# Mutating a minibinder against a DUF1798 family protein

The target was a DUF1798 family protein from Bacillales.

Target sequence: MQLIELSKKLLNECDASISRFFKQRELDATPLFFEEVKPHADYFQSILKDWQHQSLKWIEENNPRYMHKSQIQNVVDAMNQFVVQSFYKETSKKRFIQSVQSVHYTLSFFIRYLEEESGADVQ

Starting binder sequence: NEEEKYLKLFDAALEKFYKKNGSGGARALLIILRLLDELKKSKDAKELAEKLLERVEYLADQYGDDDPDIFVKILKQALEQFIKRIN

The predicted pose of the binder on its target:
Amino acid sequence: MQLIELSKKLLNECDASISRFFKQRELDATPLFFEEVKPHADYFQSILKDWQHQSLKWIEENNPRYMHKSQIQNVVDAMNQFVVQSFYKETSKKRFIQSVQSVHYTLSFFIRYLEEESGADVQ
Amino acid sequence: NEEEKYLKLFDAALEKFYKKNGSGGARALLIILRLLDELKKSKDAKELAEKLLERVEYLADQYGDDDPDIFVKILKQALEQFIKRIN
């Protein structure tokens, strides 16, 4: 199911954002916006838009009890912020980590929900 | 005037950028990034980027900067790098 694969890409980006944040603080340098930040942000934005579209469509078609459109929008809003923020040492550590962890939890729950509803992981 | 069109678009995006209404800052940043992509091919791109940077600095002073928004810092750094790459 393509939506599960997209959701896993977002989950992987949560882990990547945490790693990038700590690496950038270790480097103590200004990132190269047009060589590093923008290419990654543009690439990820295309994935995030596709994920949002398919997630909202899935919710409309399946009317799940425990997943809501507001949670999809919250993931999109948070990831639009913290993926870019993860490149910058000036980002507040506490707020950044909390935002990533919240999205990580939501995506993990969403993936399990999709897997149970589709029966893809019956074994 | 093409210059005036871009400056009006940036002003609108910057106003949303500085308003405190949730995720407005991140959305405005994405709009500004797309406008910068469009400017990359313009022969006036450097002058417009310099004017945008000046306006960002002006707005940052008006709204105070004891604890400036991270996206203000990101935008300033990106504009500075954009201007350098055109030279």
């Amino acid at each position: 199911m393509q939506l599960i694969e997209l959701s896993k890409k977002l989950l992987n980006e949560c882990d990547a954002s945490i790693s990038r944040f700590f690496k950038q603080r270790e480097l103590d340098a200004t990132p190269l916006f047009f060589e590093e930040v923008k290419p990654h942000a543009d690439y990820f934005q295309s994935i995030l838009k596709d994920w949002q579209h398919q997630s909202l469509k899935w919710i409309e078609e399946n009317n799940p009890r425990y997943m809501h459109k507001s949670q999809i929008q919250n993931v999109v809003d948070a990831m639009n912020q913290f993926v870019v923020q993860s490149f910058y040492k000036e980002t507040s550590k506490k707020r950044f980590i909390q935002s990533v962890q919240s999205v990580h939890y939501t995506l993990s729950f969403f993936i399990r929900y999709l897997e149970e509803e589709s029966g893809a992981d019956v074994q | 005037n093409e210059e005036e069109k871009y400056l009006k678009l940036f002003d609108a995006a910057l106003e949303k950028f500085y308003k405190k209404n949730g995720s407005g800052g991140a959305r405005a940043l994405l709009i500004i990034l797309r406008l910068l992509d469009e400017l990359k091919k313009s022969k006036d791109a450097k002058e417009l980027a310099e004017k945008l940077l000046e306006r960002v600095e002006y707005l940052a002073d008006q709204y105070g900067d004891d604890d400036p928004d991270i996206f203000v810092k990101i935008l300033k750094q990106a504009l500075e790098q954009f201007i350098k790459r055109i030279n």

All structures were predicted, and every change in binding was a computational model's judgment of them, not a measurement.

## Helices 2 and 4 and the target's aromatic patch

The first candidate carried D37Q and I74T, and the modelled interaction became much weaker. In the starting binder, Asp37 on helix 2 formed a salt bridge with target Lys38, while Ile74 on helix 4 lay against target Phe33, Val84 and Tyr88. The mutant could not be placed reliably, so lost charge and lost hydrophobic surface both remained possible causes.

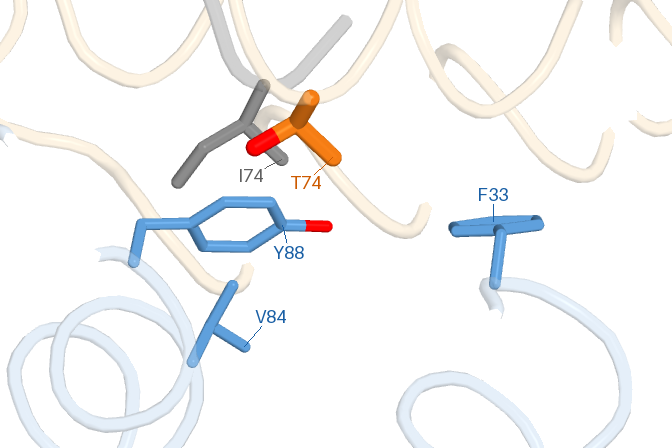
I74T beside target Phe33, Val84 and Tyr88, with the old side chain gray, the new one orange and target residues blue. Each close-up shows one of several predicted models, with close polar atoms joined by dashes; only those that persist from model to model count as bonds in the text.

F71Y with F82L, both on helix 4, was predicted to be neutral. Binder Tyr71 hydrogen-bonded to target Gln81 and Gln85, where phenylalanine had simply rested, and Leu82 kept the contact with target Phe34. New hydrogen bonds may gain little when they replace bonds to water. The starting design was retained.

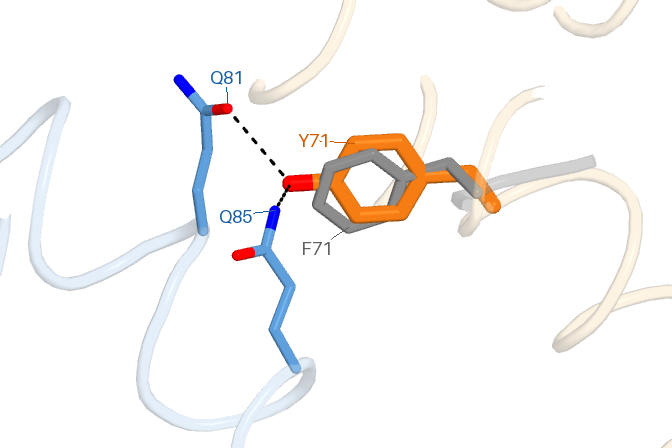
F71Y next to target Gln81 and Gln85.

Combining L33F and Q81K weakened the modelled interaction. The larger ring at binder position 33 still met target Phe33 and also reached Lys38. However, binder Gln81 had hydrogen-bonded to the backbone of target Pro31 and Phe33, whereas lysine only grazed Thr30. An amide can both donate and accept hydrogen bonds, which may suit this stretch of backbone.

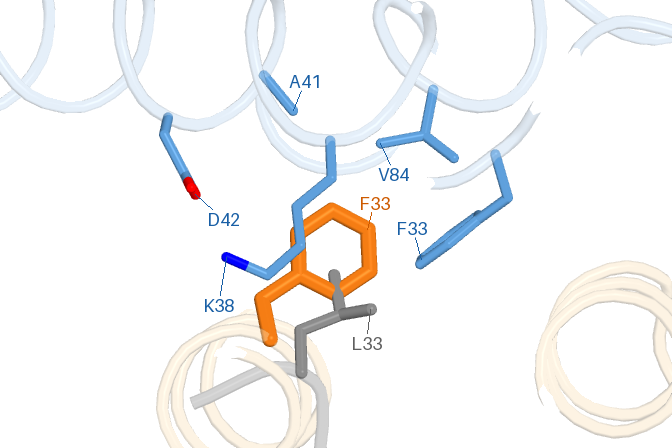
L33F among target Phe33, Lys38, Ala41, Asp42 and Val84.

## The binder's loops and the neighboring helical turns

The loop mutations S23R and I70S were together predicted to be beneficial. Binder Arg23 leaned on target Asp77, which serine had hardly reached. Ser70 gave up isoleucine's contacts with target Gln85, Glu90 and Thr91, but binder Asp67 gained a salt bridge to target Arg95, and binder Asp69 hydrogen-bonded to target Ser92. A smaller residue may have let the loop settle differently. This became the best design so far.

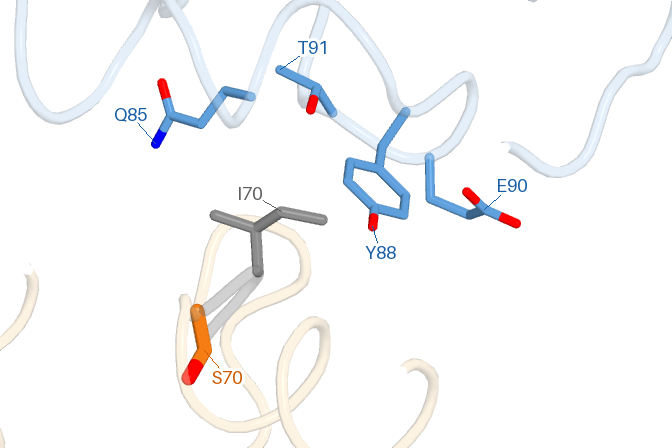
I70S near target Gln85, Tyr88, Glu90 and Thr91.

Adding G22Q and F71H to that design was predicted to be harmful. Binder Gln22 reached target Asp77 and Ala78, but His71 lost phenylalanine's hydrophobic contact with target Val84. The salt bridge from binder Asp67 to target Arg95 also disappeared, and these losses may have outweighed the new contacts.

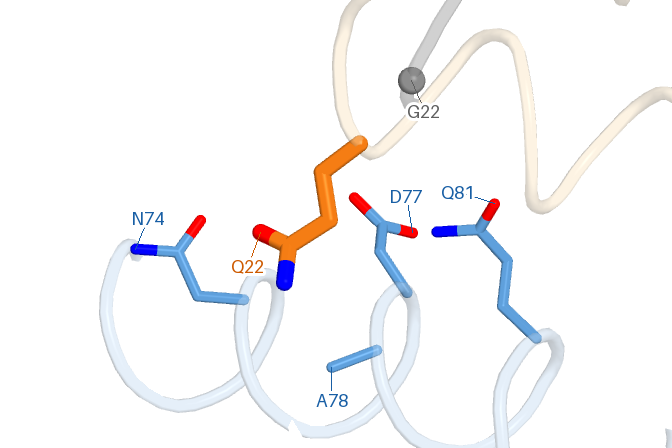
G22Q with target Asn74, Asp77, Ala78 and Gln81.

When F71H was paired with G25S instead, the modelled interaction grew far weaker. Binder Gly25 had no consistent partner, while Phe71 had rested on target Val84. No dependable arrangement emerged for the mutant, leaving no new contacts to explain the size of the drop.

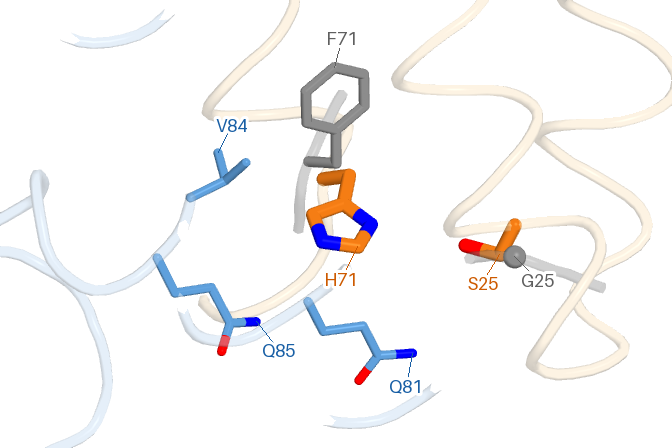
F71H and G25S with target Gln81, Val84 and Gln85.

## The middle of helix 2 and the start of helix 4

L30W and A78S strengthened the modelled interaction. Binder Leu30 had touched target Gln45 and Asn80. Tryptophan kept both, extended to Leu48, Lys49 and Val76, and hydrogen-bonded to Asn80. Its broad ring and polar NH plausibly suited this partly hydrophobic, partly polar surface, though the mutation was not tested alone. Binder Ser78 touched target Phe33, as alanine had. Both mutations joined S23R and I70S in the best design so far.

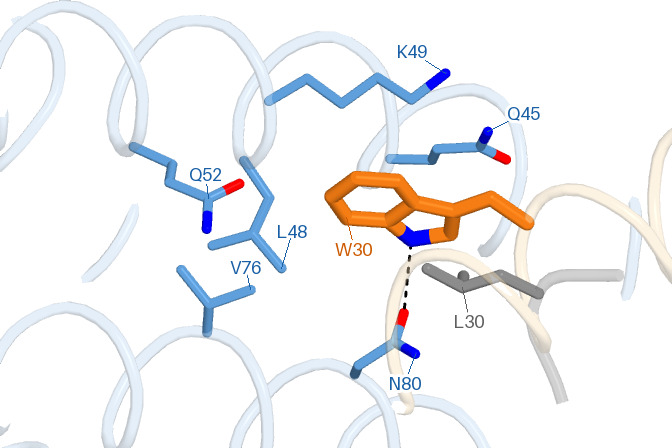
L30W against target Gln45, Leu48, Lys49, Gln52, Val76 and Asn80.

The next candidate, L36I with F71H, was predicted to be strongly deleterious. Binder Leu36 had nestled against target Phe33, Phe34 and Lys38, and Phe71 against target Val84. The model found no trustworthy placement afterward. Every candidate containing His71 had fared poorly, consistent with a need for a more hydrophobic ring, although each carried another mutation.

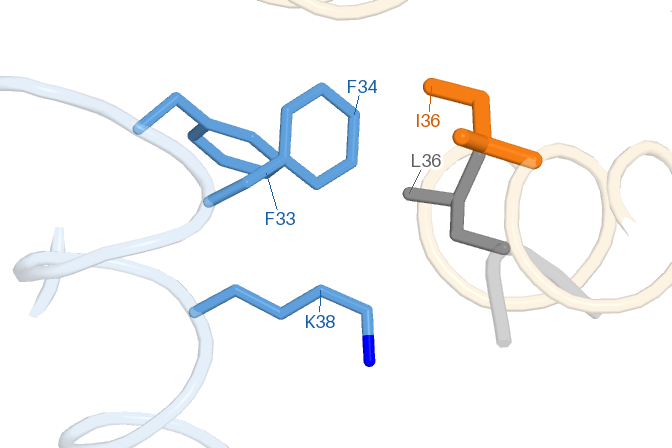
L36I beside target Phe33, Phe34 and Lys38.

With S70I and K73H, the modelled interaction was much weaker. Binder Ile70 regained target Gln85, Glu90 and Thr91, and His73 hydrogen-bonded to Glu90, where lysine had made no lasting contact. Yet the binder shifted, separating its Gly24 from target Asp77 and its Trp30 from target Gln45. The local gains apparently came at the expense of the overall fit.

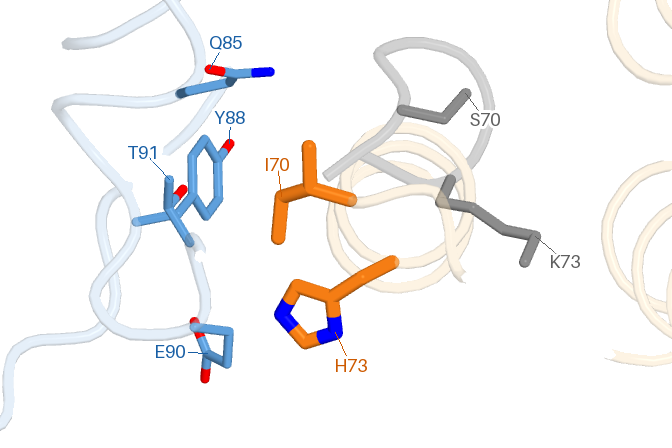
S70I and K73H near target Gln85, Tyr88, Glu90 and Thr91.

W30L together with K73H was predicted to be very harmful. Of tryptophan's target partners, leucine kept only Gln45, and the backbone of binder Gly24 lost its hydrogen bond to target Asp77. Binder His73 found no stable partner. The result fitted a preference for a large ring at position 30, without excluding a cost from histidine.

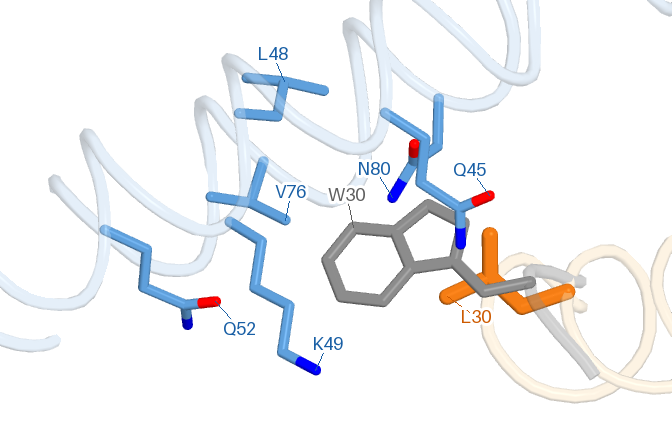
W30L facing target Gln45, Leu48, Lys49, Gln52, Val76 and Asn80.

## Around target Asp77 and Lys38

G25S and Q77T left the modelled interaction essentially unchanged. Binder Gly25 had only skimmed the surface, whereas serine hydrogen-bonded to target Gln81 and, through its backbone, to Asp77. Binder Thr77 lost glutamine's contact with target Tyr88. Gains and losses may have cancelled, and neither mutation was carried forward.

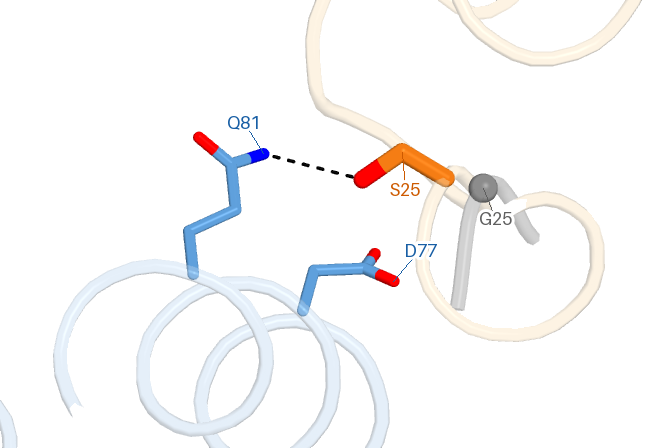
G25S next to target Asp77 and Gln81.

Pairing G25S with L36I was predicted to be highly deleterious. This time binder Ser25 merely brushed target Asp77 and Gln81. Ile36 kept leucine's partners, but binder Trp30 lost target Leu48 and binder Leu39 lost target Phe34. Isoleucine branches closer to the backbone and may have disturbed helix 2, although such modest contact changes did not fully explain the drop.

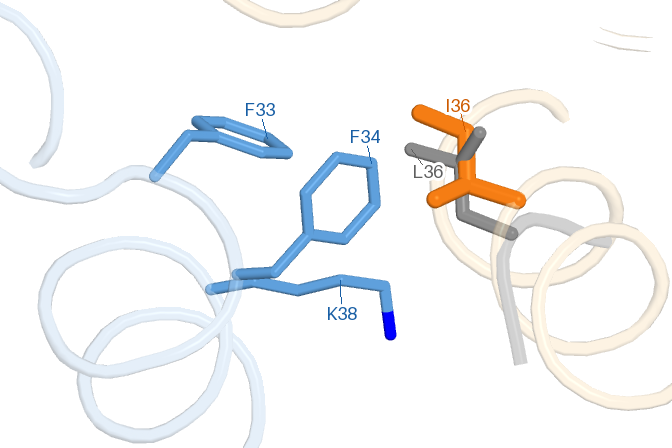
L36I with target Phe33, Phe34 and Lys38.

G22Q plus K73H made the modelled interaction far weaker. Binder Gln22 gained a hydrogen bond to target Gln81, while position 73 remained unengaged. Binder Gly24, Trp30 and Leu39 parted from target Asp77, Leu48 and Phe34, respectively. Glycine permits unusual backbone angles, so replacing it might have altered how the loop led into helix 2.

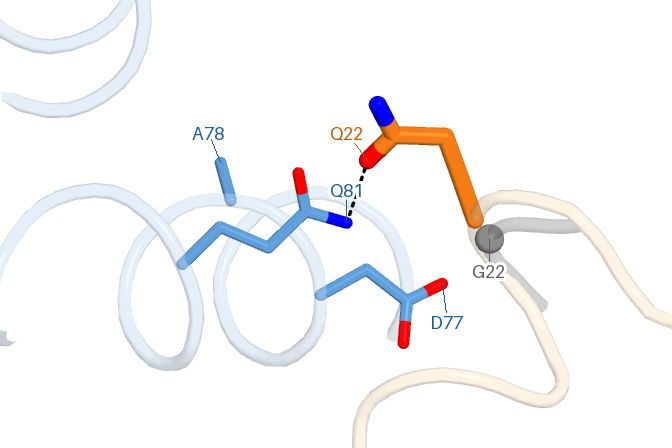
G22Q near target Asp77, Ala78 and Gln81.

A candidate bearing A26G and D37H was predicted to be severely harmful. Binder Ala26 had sat against target Asn80 and made a backbone hydrogen bond to Asp77, while binder Asp37 had paired with target Lys38. The mutant's position was uncertain. Glycine could have loosened the helix, and histidine lacked the negative charge for the salt bridge.

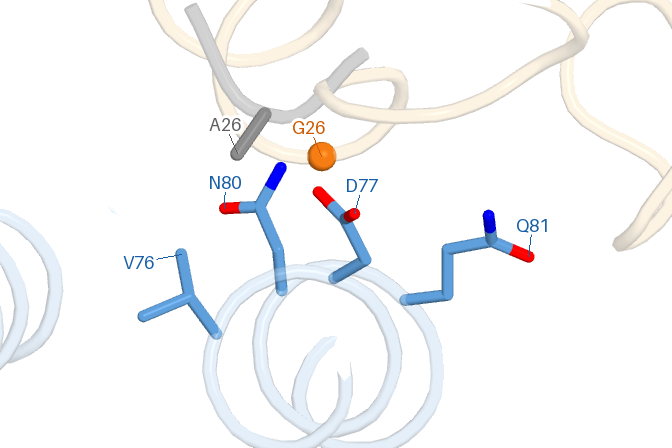
A26G, overlaid on the earlier design's pose, with target Val76, Asp77, Asn80 and Gln81.

After G22Q and D37E, the modelled interaction weakened sharply. Binder Gly22 had only light contact with target Asp77, and binder Asp37 lay near both target Lys38 and the like-charged Asp42. Glutamate preserved the charge, but its extra length might have fitted poorly there. Without a reliable complex, that could not be distinguished from an effect of Gln22.

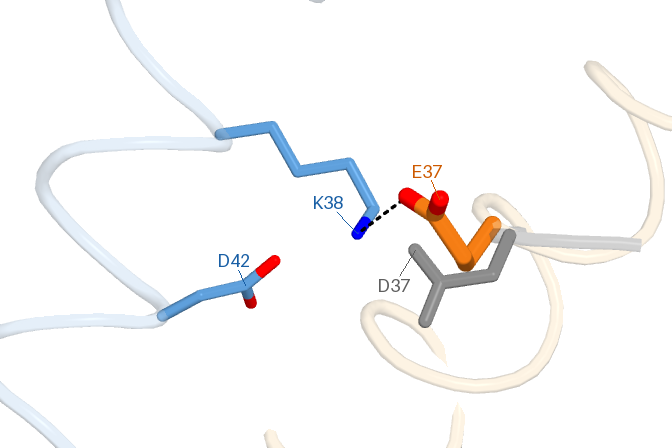
D37E beside target Lys38 and Asp42.

## The loop at target Ser92 and the helical faces

G22Q with S70I was predicted to be strongly deleterious. Binder Gln22 made only glancing contacts, while Ile70, unlike serine, lay against target Gln85, Glu90 and Thr91. The binder moved, and its Gly24, Leu29 and Trp30 lost target Asp77, Asn80 and Leu48, respectively. Both candidates that restored Ile70 had shifted, suggesting that bulk here competed with the seating of helix 2.

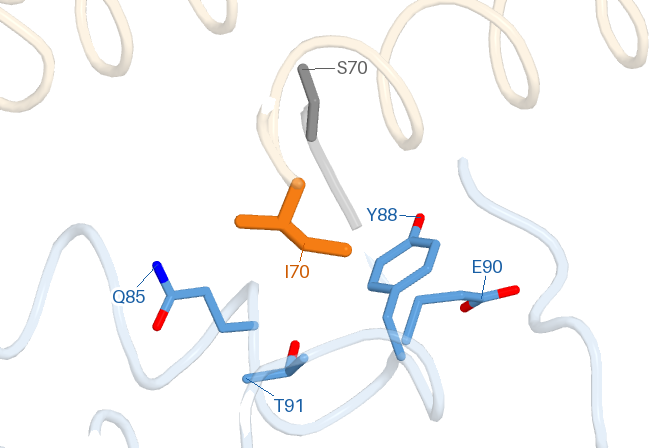
S70I, with the old binder overlaid on the new pose, near target Gln85, Tyr88, Glu90 and Thr91.

R23A and L29F gave a much weaker modelled interaction. Binder Ala23 touched target Asp77, which arginine only skirted in the best design so far. Phe29 met target Val84 in place of leucine's partner, Asn80. Binder Trp30 exchanged target Leu48 and Lys49 for Ala41 and Val84, perhaps displaced by its bulkier neighbor.

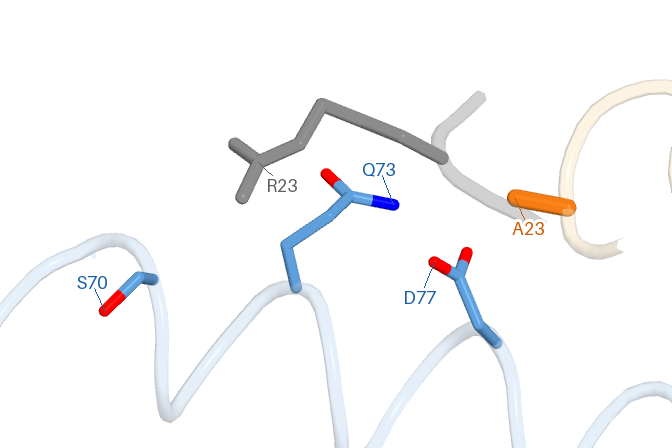
R23A with target Ser70, Gln73 and Asp77.

For P68E with R85K, the predicted effect was very harmful. Binder Pro68 had scarcely met target Ser92, and binder Arg85 had rested on target Leu32. The mutant could not be positioned with confidence. Proline may have shaped the loop carrying binder Asp67 and Asp69, but the contacts did not settle the cause.

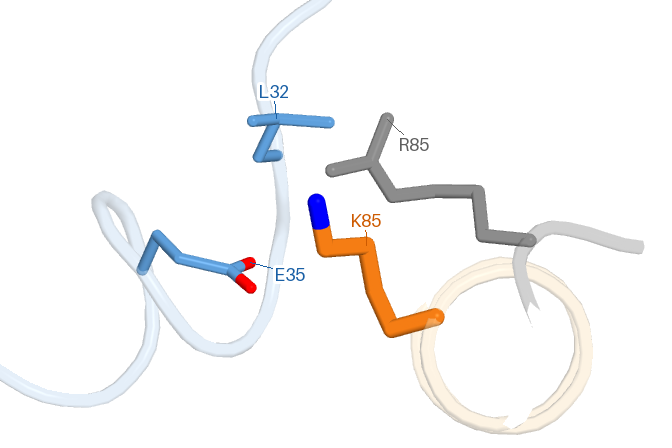
R85K, overlaid on the earlier design's pose, beside target Leu32 and Glu35.

Introducing W30D and F82Q greatly weakened the modelled interaction. Binder Asp30 formed a salt bridge with target Lys49 but lost tryptophan's other partners. Binder Gln82 still touched target Phe34, though without an aromatic ring. A new charge pair apparently could not make up for the nonpolar surface removed at these positions.

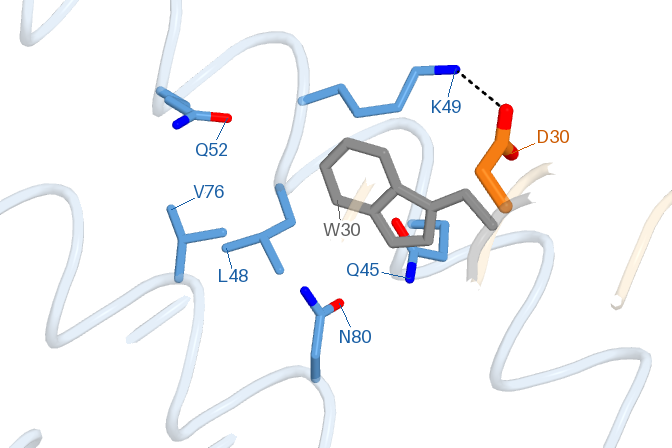
W30D facing target Gln45, Leu48, Lys49, Gln52, Val76 and Asn80.

## The whole interface

The best design overall carried S23R, L30W, I70S and A78S. Its interface was confidently predicted, and its modelled interaction was much stronger than that of the starting design.

Final binder sequence: NEEEKYLKLFDAALEKFYKKNGRGGARALWIILRLLDELKKSKDAKELAEKLLERVEYLADQYGDDDPDSFVKILKQSLEQFIKRIN

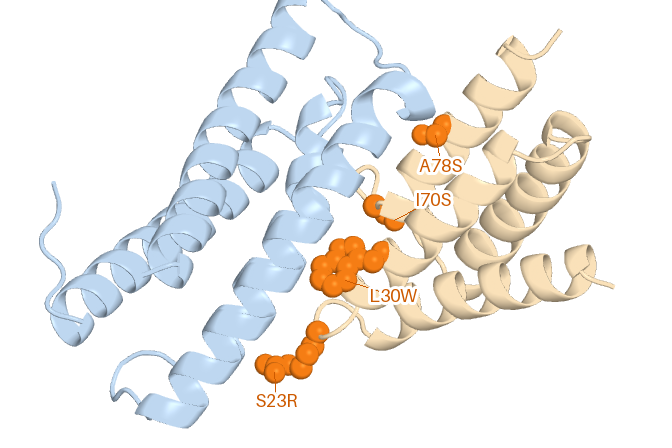
The final complex, with the target pale blue, the binder pale orange and side chains that differ from the start as orange spheres.

Because mutations came in pairs, preferences at single positions remained inferences. On binder helix 2, the predictions favored a large aromatic hydrogen-bond donor at position 30, spanning target Gln45, Leu48, Lys49, Val76 and Asn80. They also favored keeping leucines at 29 and 36, aspartate at 37 opposite target Lys38, and the backbone of the small residues Gly24 and Ala26 within reach of target Asp77.

On helix 4, they favored hydrophobic Phe71 and Ile74 against target Val84, and an amide at 81 for the backbone of target Pro31 and Phe33. Position 82 accommodated phenylalanine or leucine against target Phe34. In the binder's preceding loop, a small Ser70 accompanied acidic residues at 67 and 69 that engaged the target around Ser92 and Arg95.

The predictions disfavored candidates with glutamine at binder position 22, histidine at 71 or 73, isoleucine at 36 or 70, or a replacement for Trp30 or Asp37. They also weighed against gaining local contacts at the cost of unseating helix 2.